# Reading a Minibinder Interface, One Trial at a Time

The target is the polymerase beta nucleotidyltransferase domain-containing protein, and the binder is a 91-residue minibinder. Structures and outcomes alike are computed: each mutation's effect is inferred from how a structure prediction model judges the interface, and nothing here is measured.

Target sequence: MNAVNLVRIKKIDDELIDYIARLVTEVIAPEKIIVFGSYAYGTPGKESDIDILVIVKESSLPRYKRSIPLYKELSGILIPKDLLVYTEDEIDEWSEVPQSFITTICKKGRVIYEKDKA

Starting design: ELEEIRKIFEKAIRAVEKLDEDKAVVVLRIIINLIELIFEDGDESDDEFLKDIIRLLKAIAELDDDTDDEDMQKIQDRLEELRARRRRRRQ

In silico complex, binder last:
């Protein structure tokens, strides 16, 4: 992390979100990155954290451990972060539950990176 | 009620000290999210929703060095379920 990014982290904007997406792709091989929560659904000035779902093809790690390297890489960004990492199979499994937390993110979230489109 | 909630948060934070660094990071994030669920600007929390949050905090307070990956995943899944319930109520 560089000092310029630390100073700029007093607001959440598209430039910060693009920076985060780039850092995530350097740490993990995402198929898709989705922003959810207040930044995606609400007024950015009212919200104070960043909520991100990262979808990967597969993982050998328990789900709760997948996000740890991302938290470490993004530690220089002083805005609270909620980072979830799911596999495509796990997304498909939840897709049969239309009101689930994960299905809601996929339906209402803002896609900020997609491997075949990026 | 508020005093009971504060004491449970304190116990949950103390349980984090028993966990390895990776698990501690995750549990601390879960605790922060639970604080947000309680104090988010919606006054729509009912007694049952708050009781479910307290039950999760109590489960976190019981974590120790024997906590395994399955235990950690169950706690994360419970948080995700609570967040889904809150979003449905907010529209």
């Amino acid at each position: 992390m560089n000092a310029v990014n630390l100073v700029r982290i007093k607001k959440i904007d598209d430039e910060l979100i693009d920076y985060i997406a780039r850092l995530v792709t350097e740490v993990i091989a995402p198929e898709k990155i989705i922003v959810f929560g207040s930044y995606a659904y609400g007024t950015p000035g009212k919200e104070s954290d960043i909520d991100i779902l990262v979808i990967v093809k597969e993982s050998s790690l328990p789900r709760y451990k997948r996000s740890i390297p991302l938290y470490k890489e993004l530690s220089g960004i002083l805005i609270p972060k909620d980072l979830l990492v799911y596999t495509e199979d796990e997304i498909d499994e939840w897709s049969e539950v239309p009101q689930s937390f994960i299905t809601t993110i996929c339906k209402k979230g803002r896609v900020i990176y997609e491997k075949d489109k990026a | 009620e508020l005093e009971e909630i504060r004491k449970i948060f304190e116990k949950a934070i103390r349980a984090v000290e028993k966990l390895d660094e990776d698990k501690a990071v995750v549990v601390l994030r879960i605790i922060i999210n639970l604080i947000e669920l309680i104090f988010e600007d919606g006054d729509e929390s009912d007694d049952e929703f708050l009781k479910d949050i307290i039950r999760l905090l109590k489960a976190i307070a019981e974590l120790d060095d024997d906590t395994d990956d399955e235990d950690m995943q169950k706690i994360q899944d419970r948080l995700e379920e609570l967040r889904a319930r809150r979003r449905r109520r907010r529209q």

The starting design is modelled to grip the target with two helices. On helix 2, binder V26 rests on target Y64 and I68, D22 pairs its charge with K72, and R29 lies against Y71 and hydrogen-bonds to the backbone of K81. E36, however, sits near D49, another negative charge. On helix 4, D69 contacts P62 and Y64 and forms a salt bridge with K65, M72 covers Y64, Q73 hydrogen-bonds to the backbone of R63 and Y64, and D77 pairs with R63. Further along, E80 touches F101 and hydrogen-bonds to Y86, while R83 pairs with D51 and D82.

Each trial changes the best design so far, and a change is kept only if the prediction improves.

## 1. V25->I

What happens when V25, on helix 2, gains one more carbon as isoleucine? The design comes out ahead in the prediction and becomes the best so far. V25 has no steady contact with the target, whereas I25 reaches Y71 and K72. The likely reason is size: the longer side chain covers more of the target's surface.

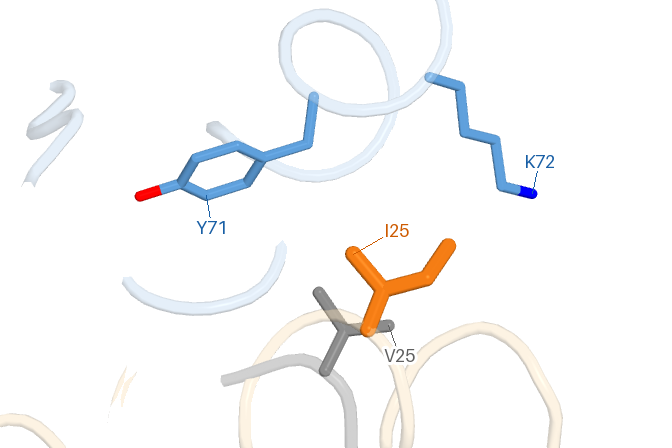
Close-up of V25->I with target residues Y71 and K72; the old side chain is gray, the new one orange and the target's residues blue. In every panel, a dashed line is a polar contact in that particular model; only those that persist from model to model count as bonds in the text.

## 2. D22->V/I25->E/E80->D

Can helix 2 swap an acid for a valine at 22 and take an acid at 25, while E80 on helix 4 is shortened? Predicted affinity decreases, and the mutations are dropped. Before, D22 pairs with K72, I25 covers Y71 and K72, and E80 contacts Y86 and F101. Afterwards the model cannot place the binder with confidence. Losing the charge at 22 may contribute, since valine cannot pair with K72, but the three changes cannot be separated.

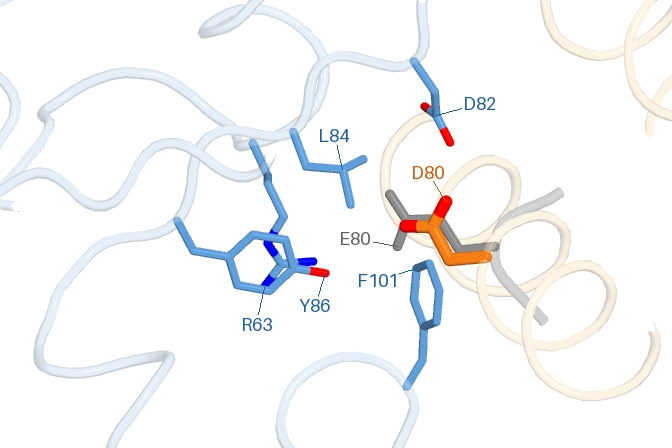
Close-up of E80->D with target residues R63, D82, L84, Y86 and F101.

## 3. R29->Y/D77->A/E80->W

Do two aromatics, at 29 and 80, work alongside a small alanine at 77? The combination is predicted to be deleterious, so the best design so far stands. R29 had been lying on Y71 and I79, D77 pairing with R63, and E80 touching Y86 and F101. No reliable placement remains to show what replaces them. One plausible cost is at 77, where alanine has no charge to offer R63.

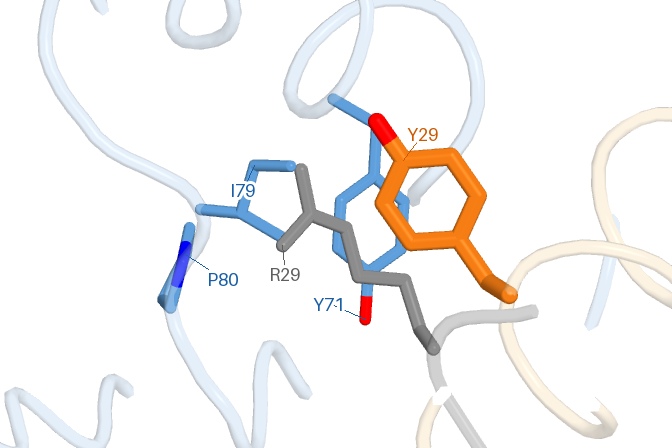
Close-up of R29->Y with target residues Y71, I79 and P80.

## 4. K23->Y/E36->D

What if K23 becomes tyrosine and E36 becomes the shorter acid, both on helix 2? The pair comes out behind in the prediction and is not kept. K23 had only grazed Y64, while E36 touched K81 and sat close to the like-charged D49. Aspartate keeps that negative charge, so the awkward neighbor probably remains. The contacts do not explain the decline itself, because the new interface is not confidently modelled.

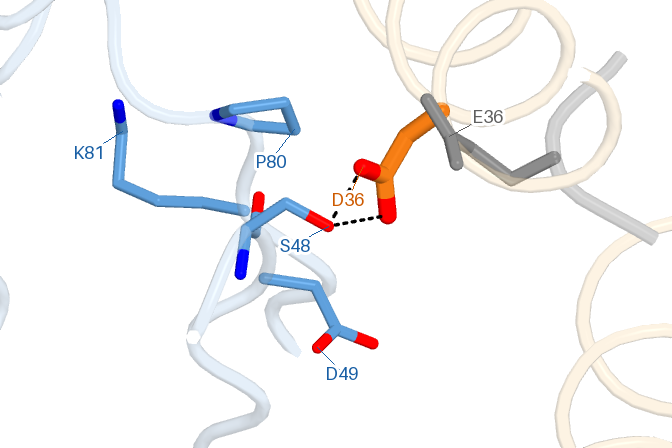
Close-up of E36->D with target residues S48, D49, P80 and K81.

## 5. V26->L/M72->L

Two greasy residues, one on each helix, both become leucine: does the interface tolerate it? No, predicted affinity decreases sharply, and V26 and M72 are retained. V26 rests on Y64 and I68, and M72 also covers Y64. Every side chain involved is hydrophobic, so polarity is no explanation; altered shape around Y64 may be one. With the binder's placement now uncertain, neither leucine can be singled out.

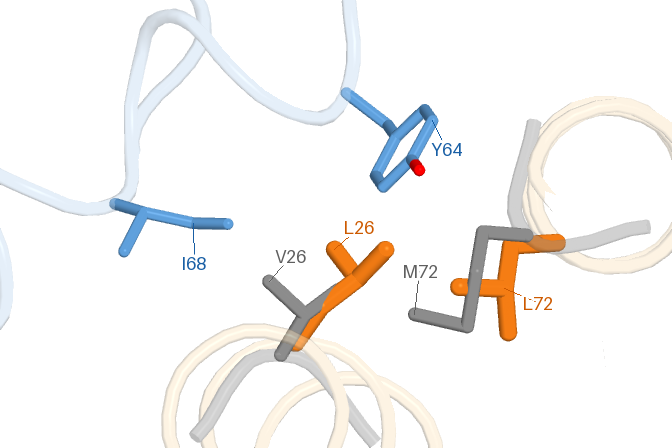
Close-up of V26->L/M72->L with target residues Y64 and I68.

## 6. D22->Y/I25->S/E80->M

How does the design respond to tyrosine at 22, serine at 25 and methionine at 80? It is predicted to bind less well, and the earlier residues stay. D22 had paired with K72 and touched I68, I25 had covered Y71 and K72, and E80 had met Y86 and F101. The small, polar serine probably gives up much of I25's hydrophobic cover, though the model offers no dependable new contacts to confirm this.

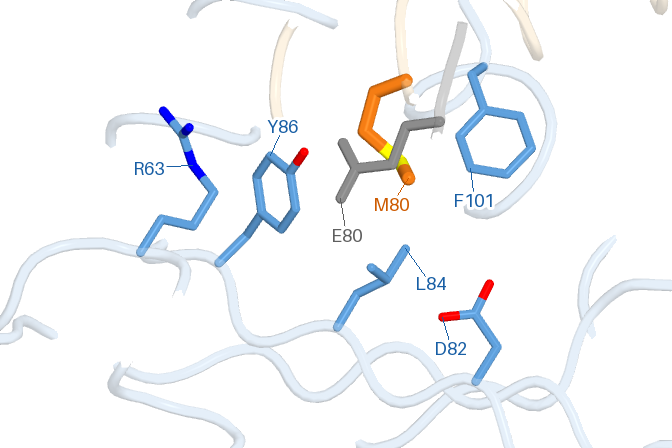
Close-up of E80->M with target residues R63, D82, L84, Y86 and F101.

## 7. D69->F

Can D69, on helix 4, be replaced by a large aromatic? This single mutation is predicted to be strongly deleterious, and D69 is kept. The aspartate touches P62 and Y64, hydrogen-bonds to Y64 and forms a salt bridge with K65. Phenylalanine can make neither of those polar interactions, which is the likely reason the model loses its confident placement. As nothing else changes, the drop belongs to this position.

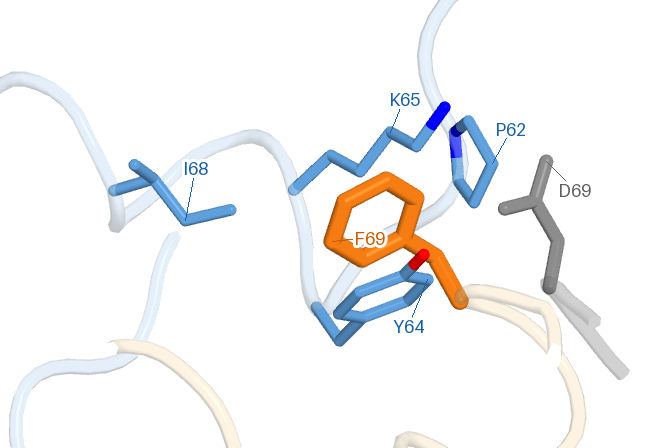
D69->F laid onto the earlier design's pose, with target residues P62, Y64, K65 and I68.

## 8. Q73->G/E80->D

What if Q73 loses its side chain while E80 is shortened by one carbon? The pair comes out behind in the prediction, and the best design so far is unchanged. D80 fares reasonably by its contacts, keeping Y86 and F101 and adding a salt bridge with R63. G73, though, hardly meets R63 and Y64, and with no side chain it cannot make Q73's hydrogen bonds. That loss is the likelier culprit. Elsewhere, E36 leaves K81 and R83 loses its salt bridge with D51.

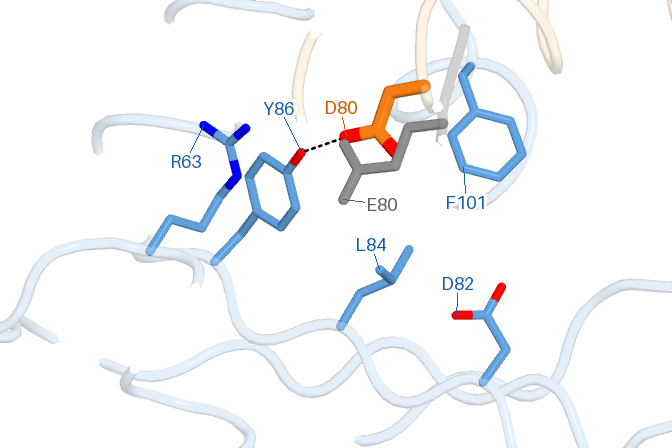
Close-up of E80->D with target residues R63, D82, L84, Y86 and F101.

## 9. I32->F/E80->L

Do a phenylalanine at 32 and a leucine at 80 suit the interface? Yes, predicted affinity increases, and both mutations are carried forward. E80's hydrogen bond to Y86 disappears, but L80 lies on L84 and F101, and Q76 now touches Y64. Hydrophobic leucine probably suits those two neighbors better than a charged acid. Neither I32 nor F32 shows a steady contact, so the role of that change stays open.

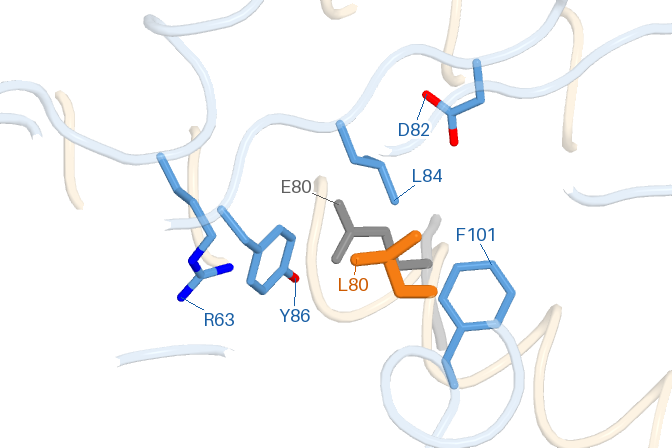
Close-up of E80->L with target residues R63, D82, L84, Y86 and F101.

## 10. D69->I/D77->N/R88->V

Can three charged residues on helix 4 be neutralized together? The prediction falls a long way, and none of the changes is kept. D69 had paired with K65 and hydrogen-bonded to Y64, D77 had paired with R63, and R88 had only skimmed Q99. Losing two acids that face basic target residues probably hurts, but the trial cannot divide the blame, and no trustworthy new placement is available.

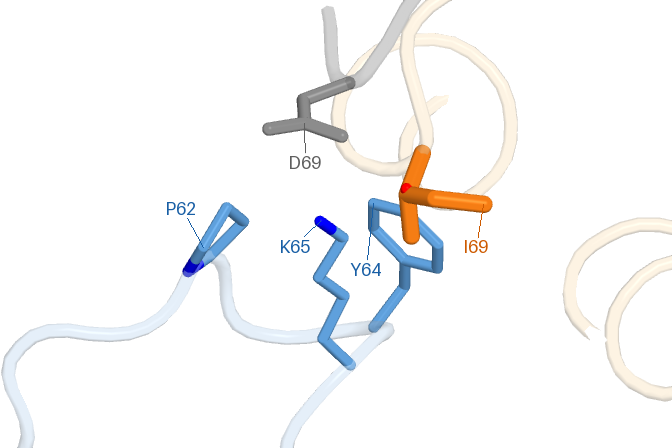
D69->I laid onto the earlier design's pose, with target residues P62, Y64 and K65.

## 11. R29->K/D77->E

If both charges are preserved, with lysine at 29 and glutamate at 77, does the interface hold? It comes out far behind in the prediction, so R29 and D77 remain. K29 still touches Y71 but loses the hydrogen bond to the backbone of K81, and E77 keeps its salt bridge with R63. Nearby, Q73 gains P62 but loses R63 and its hydrogen bond to the backbone of Y64. That disturbance may explain much of the drop.

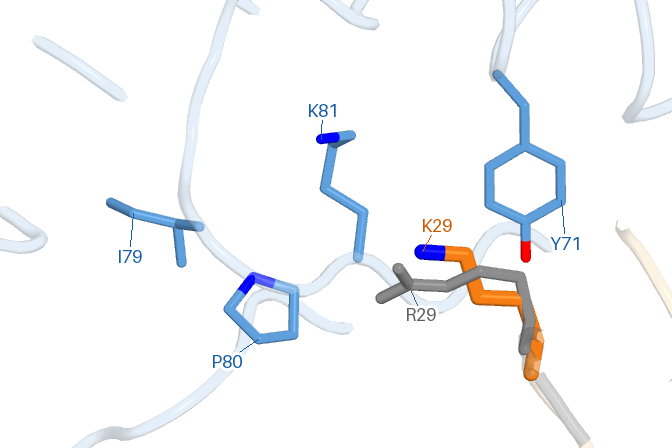
Close-up of R29->K with target residues Y71, I79, P80 and K81.

## 12. I25->Y/Q76->M

Is there room for tyrosine at 25 and methionine at 76? The pair is predicted to be deleterious, and I25 and Q76 are kept. Y25 holds Y71 but gives up K72, while M76 stays on Y64 just as Q76 did. R29 gains a hydrogen bond to Y71 and a salt bridge with D82, yet R87 loses Y41. The contacts give no clear reason for the decline; tyrosine's bulk may fit less well than isoleucine.

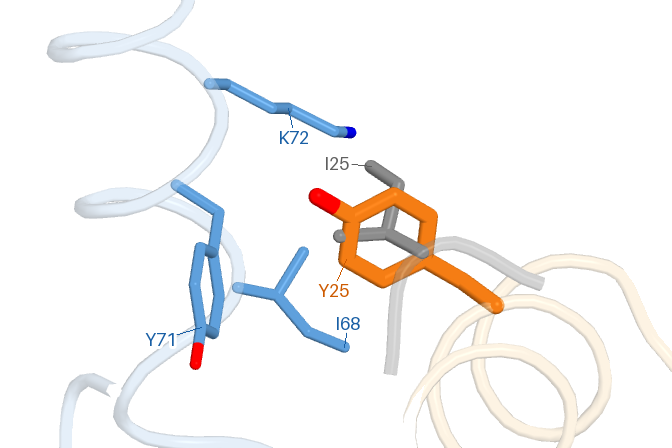
Close-up of I25->Y with target residues I68, Y71 and K72.

## 13. D22->E/R29->Q/E36->H

What do a longer acid at 22, an uncharged amide at 29 and a histidine at 36 do to helix 2? Together they come out ahead in the prediction and form the new best design. E22 stays on I68 but pairs with K65 instead of K72. Q29 keeps Y71 without the hydrogen bond to K81's backbone. H36 gives up K81 for P80, and N33 also reaches P80. Removing the negative charge near D49 probably helps, though the three effects are not isolated.

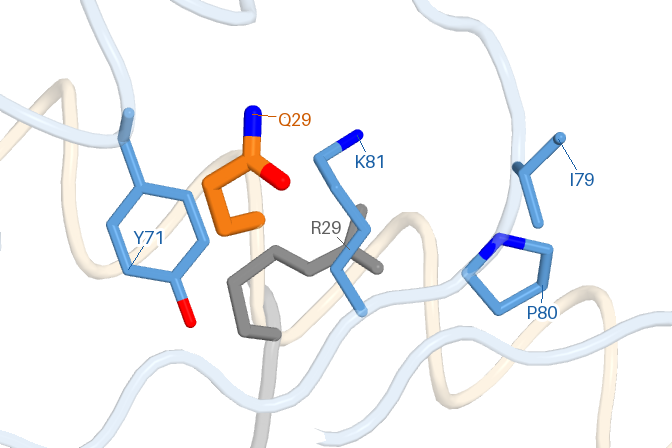
Close-up of R29->Q with target residues Y71, I79, P80 and K81.

## 14. Q29->L/Q73->W

Can both glutamines give way to hydrophobic residues? Predicted affinity drops heavily, and both glutamines stay. Q29 had rested on Y71; Q73 had covered R63 and Y64 and hydrogen-bonded to the backbone of Y64. Losing Q73's amide, which makes that bond, is a likely cost. The part played by L29 is unknown, as the model finds no settled interface.

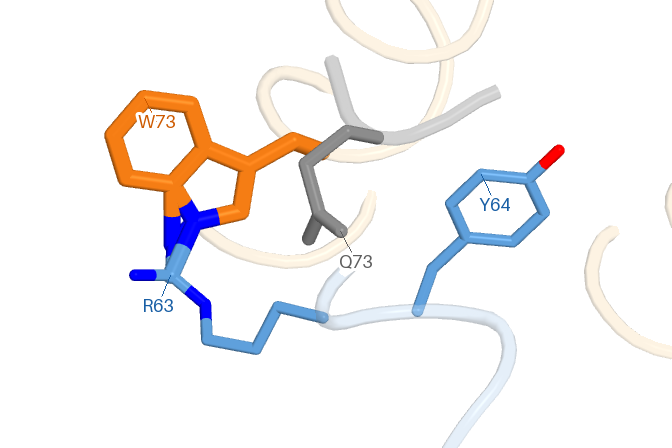
Close-up of Q73->W with target residues R63 and Y64.

## 15. Q76->E

Does it matter if Q76, on helix 4, gains a negative charge? Barely: the mutation is predicted to be neutral, and Q76 is kept. Both residues lie against Y64, which fits the lack of change. I25 loses its contact with I68, but with no visible effect on the outcome.

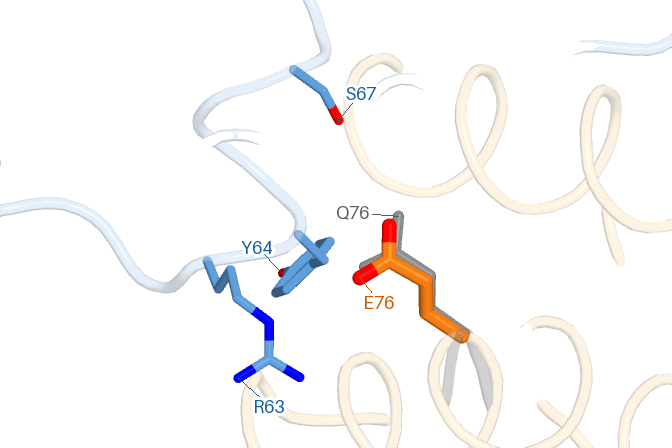
Close-up of Q76->E with target residues R63, Y64 and S67.

## 16. D69->E/M72->T/Q73->P

Can this stretch of helix 4 take a longer acid, a small polar residue and a proline? It is predicted to be much worse, and all three mutations are rejected. D69 had held P62, Y64 and K65, M72 had covered Y64, and Q73 had gripped R63 and Y64. Proline generally fits poorly inside a helix, which may be the main problem. Still, E69 and T72 could contribute, and the modelled placement is too uncertain to tell.

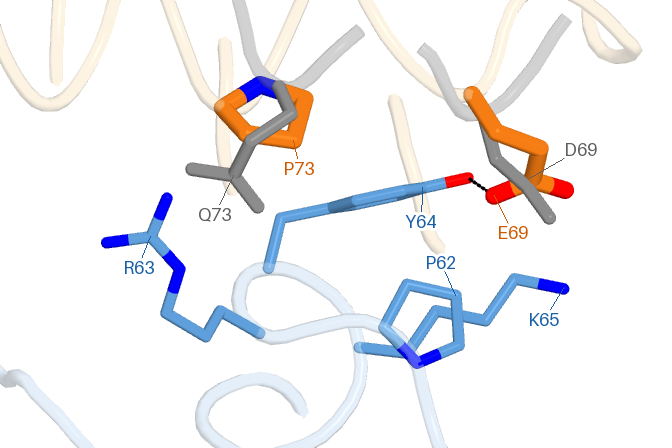
Close-up of D69->E and Q73->P with target residues P62, R63, Y64 and K65.

## 17. E22->Q/Q73->Y

What if E22 loses its charge and Q73 becomes aromatic? The pair falls far behind in the prediction, leaving the best design so far in place. E22 had paired with K65 and touched I68, while Q73 had held R63 and Y64. Tyrosine lacks the amide that hydrogen-bonds to the backbone of Y64, a probable loss. Q22 cannot form a salt bridge either, so the two effects remain tangled.

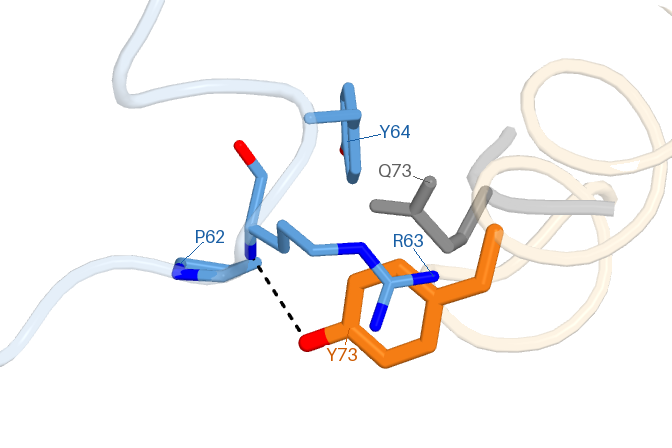
Close-up of Q73->Y with target residues P62, R63 and Y64.

## 18. V26->L/E40->D

Does leucine at 26 work in the present design, joined by a shorter acid at 40? The pair is predicted to be beneficial and is carried forward. L26 keeps Y64 and I68 and adds Y71, probably because its side chain is larger. Neither E40 nor D40 has a steady contact. E22 loses its salt bridge with K65, but the overall prediction still improves.

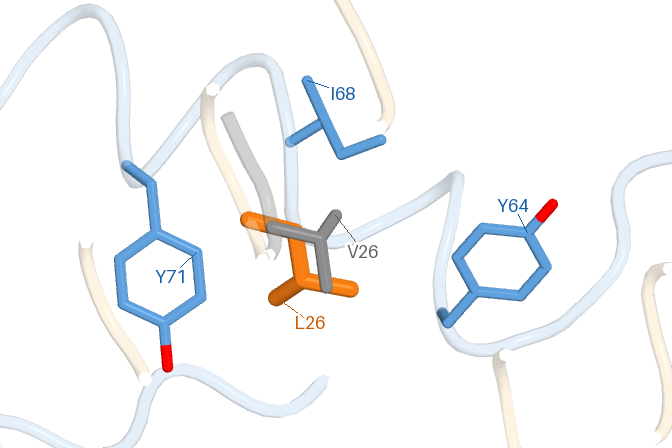
Close-up of V26->L with target residues Y64, I68 and Y71.

## The final design

This last design is the overall best, and its predicted affinity is far above that of the start.

Final design: ELEEIRKIFEKAIRAVEKLDEEKAILVLQIIFNLIHLIFDDGDESDDEFLKDIIRLLKAIAELDDDTDDEDMQKIQDRLLELRARRRRRRQ

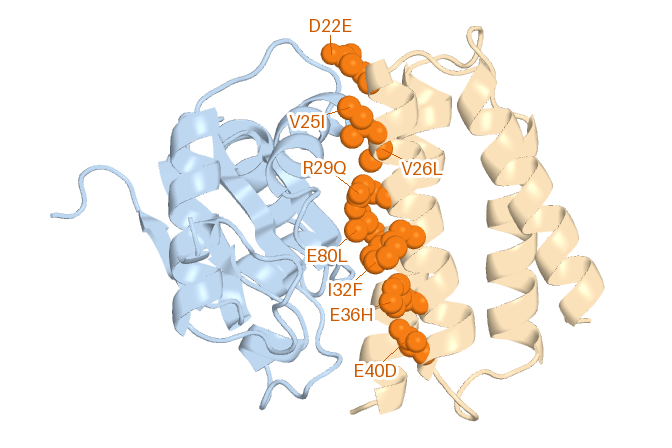
The whole final complex, with the target pale blue, the binder pale orange, and the side chains that differ from the start shown as orange spheres.

## What this target wants from a binder

The predictions favor a hydrophobic strip on helix 2. I25 and L26 cover I68, with L26 also reaching Y64 and Y71, and F32 now lies on L78, I79 and P80. Isoleucine at 25 is the best supported of these, since it improves the prediction alone. Leucine at 26 fails beside M72->L but succeeds beside E40->D, so its value may depend on its surroundings. At 29, glutamine is accepted against Y71. At 36, histidine against P80 looks preferable to an acid near D49, though it arrives with other changes.

Helix 4 needs more exact polar chemistry. D69 is the clearest case: phenylalanine alone is strongly unfavorable, and isoleucine and glutamate both appear in failed combinations. Q73 is best left as glutamine, since glycine, tryptophan, proline and tyrosine all appear in losing trials. D77 pairs with R63, and no replacement tried there succeeds, though none is tested alone. M72 is best kept against Y64, with the same caution. Position 76 is more forgiving, as glutamine and glutamate perform alike.

At the far end of helix 4, leucine at 80 is favored and rests on D82 and L84 in the final model. R83, R86 and R87 suit the acidic patch of D49, D51 and D82, so positive charge belongs here and added negative charge is best avoided.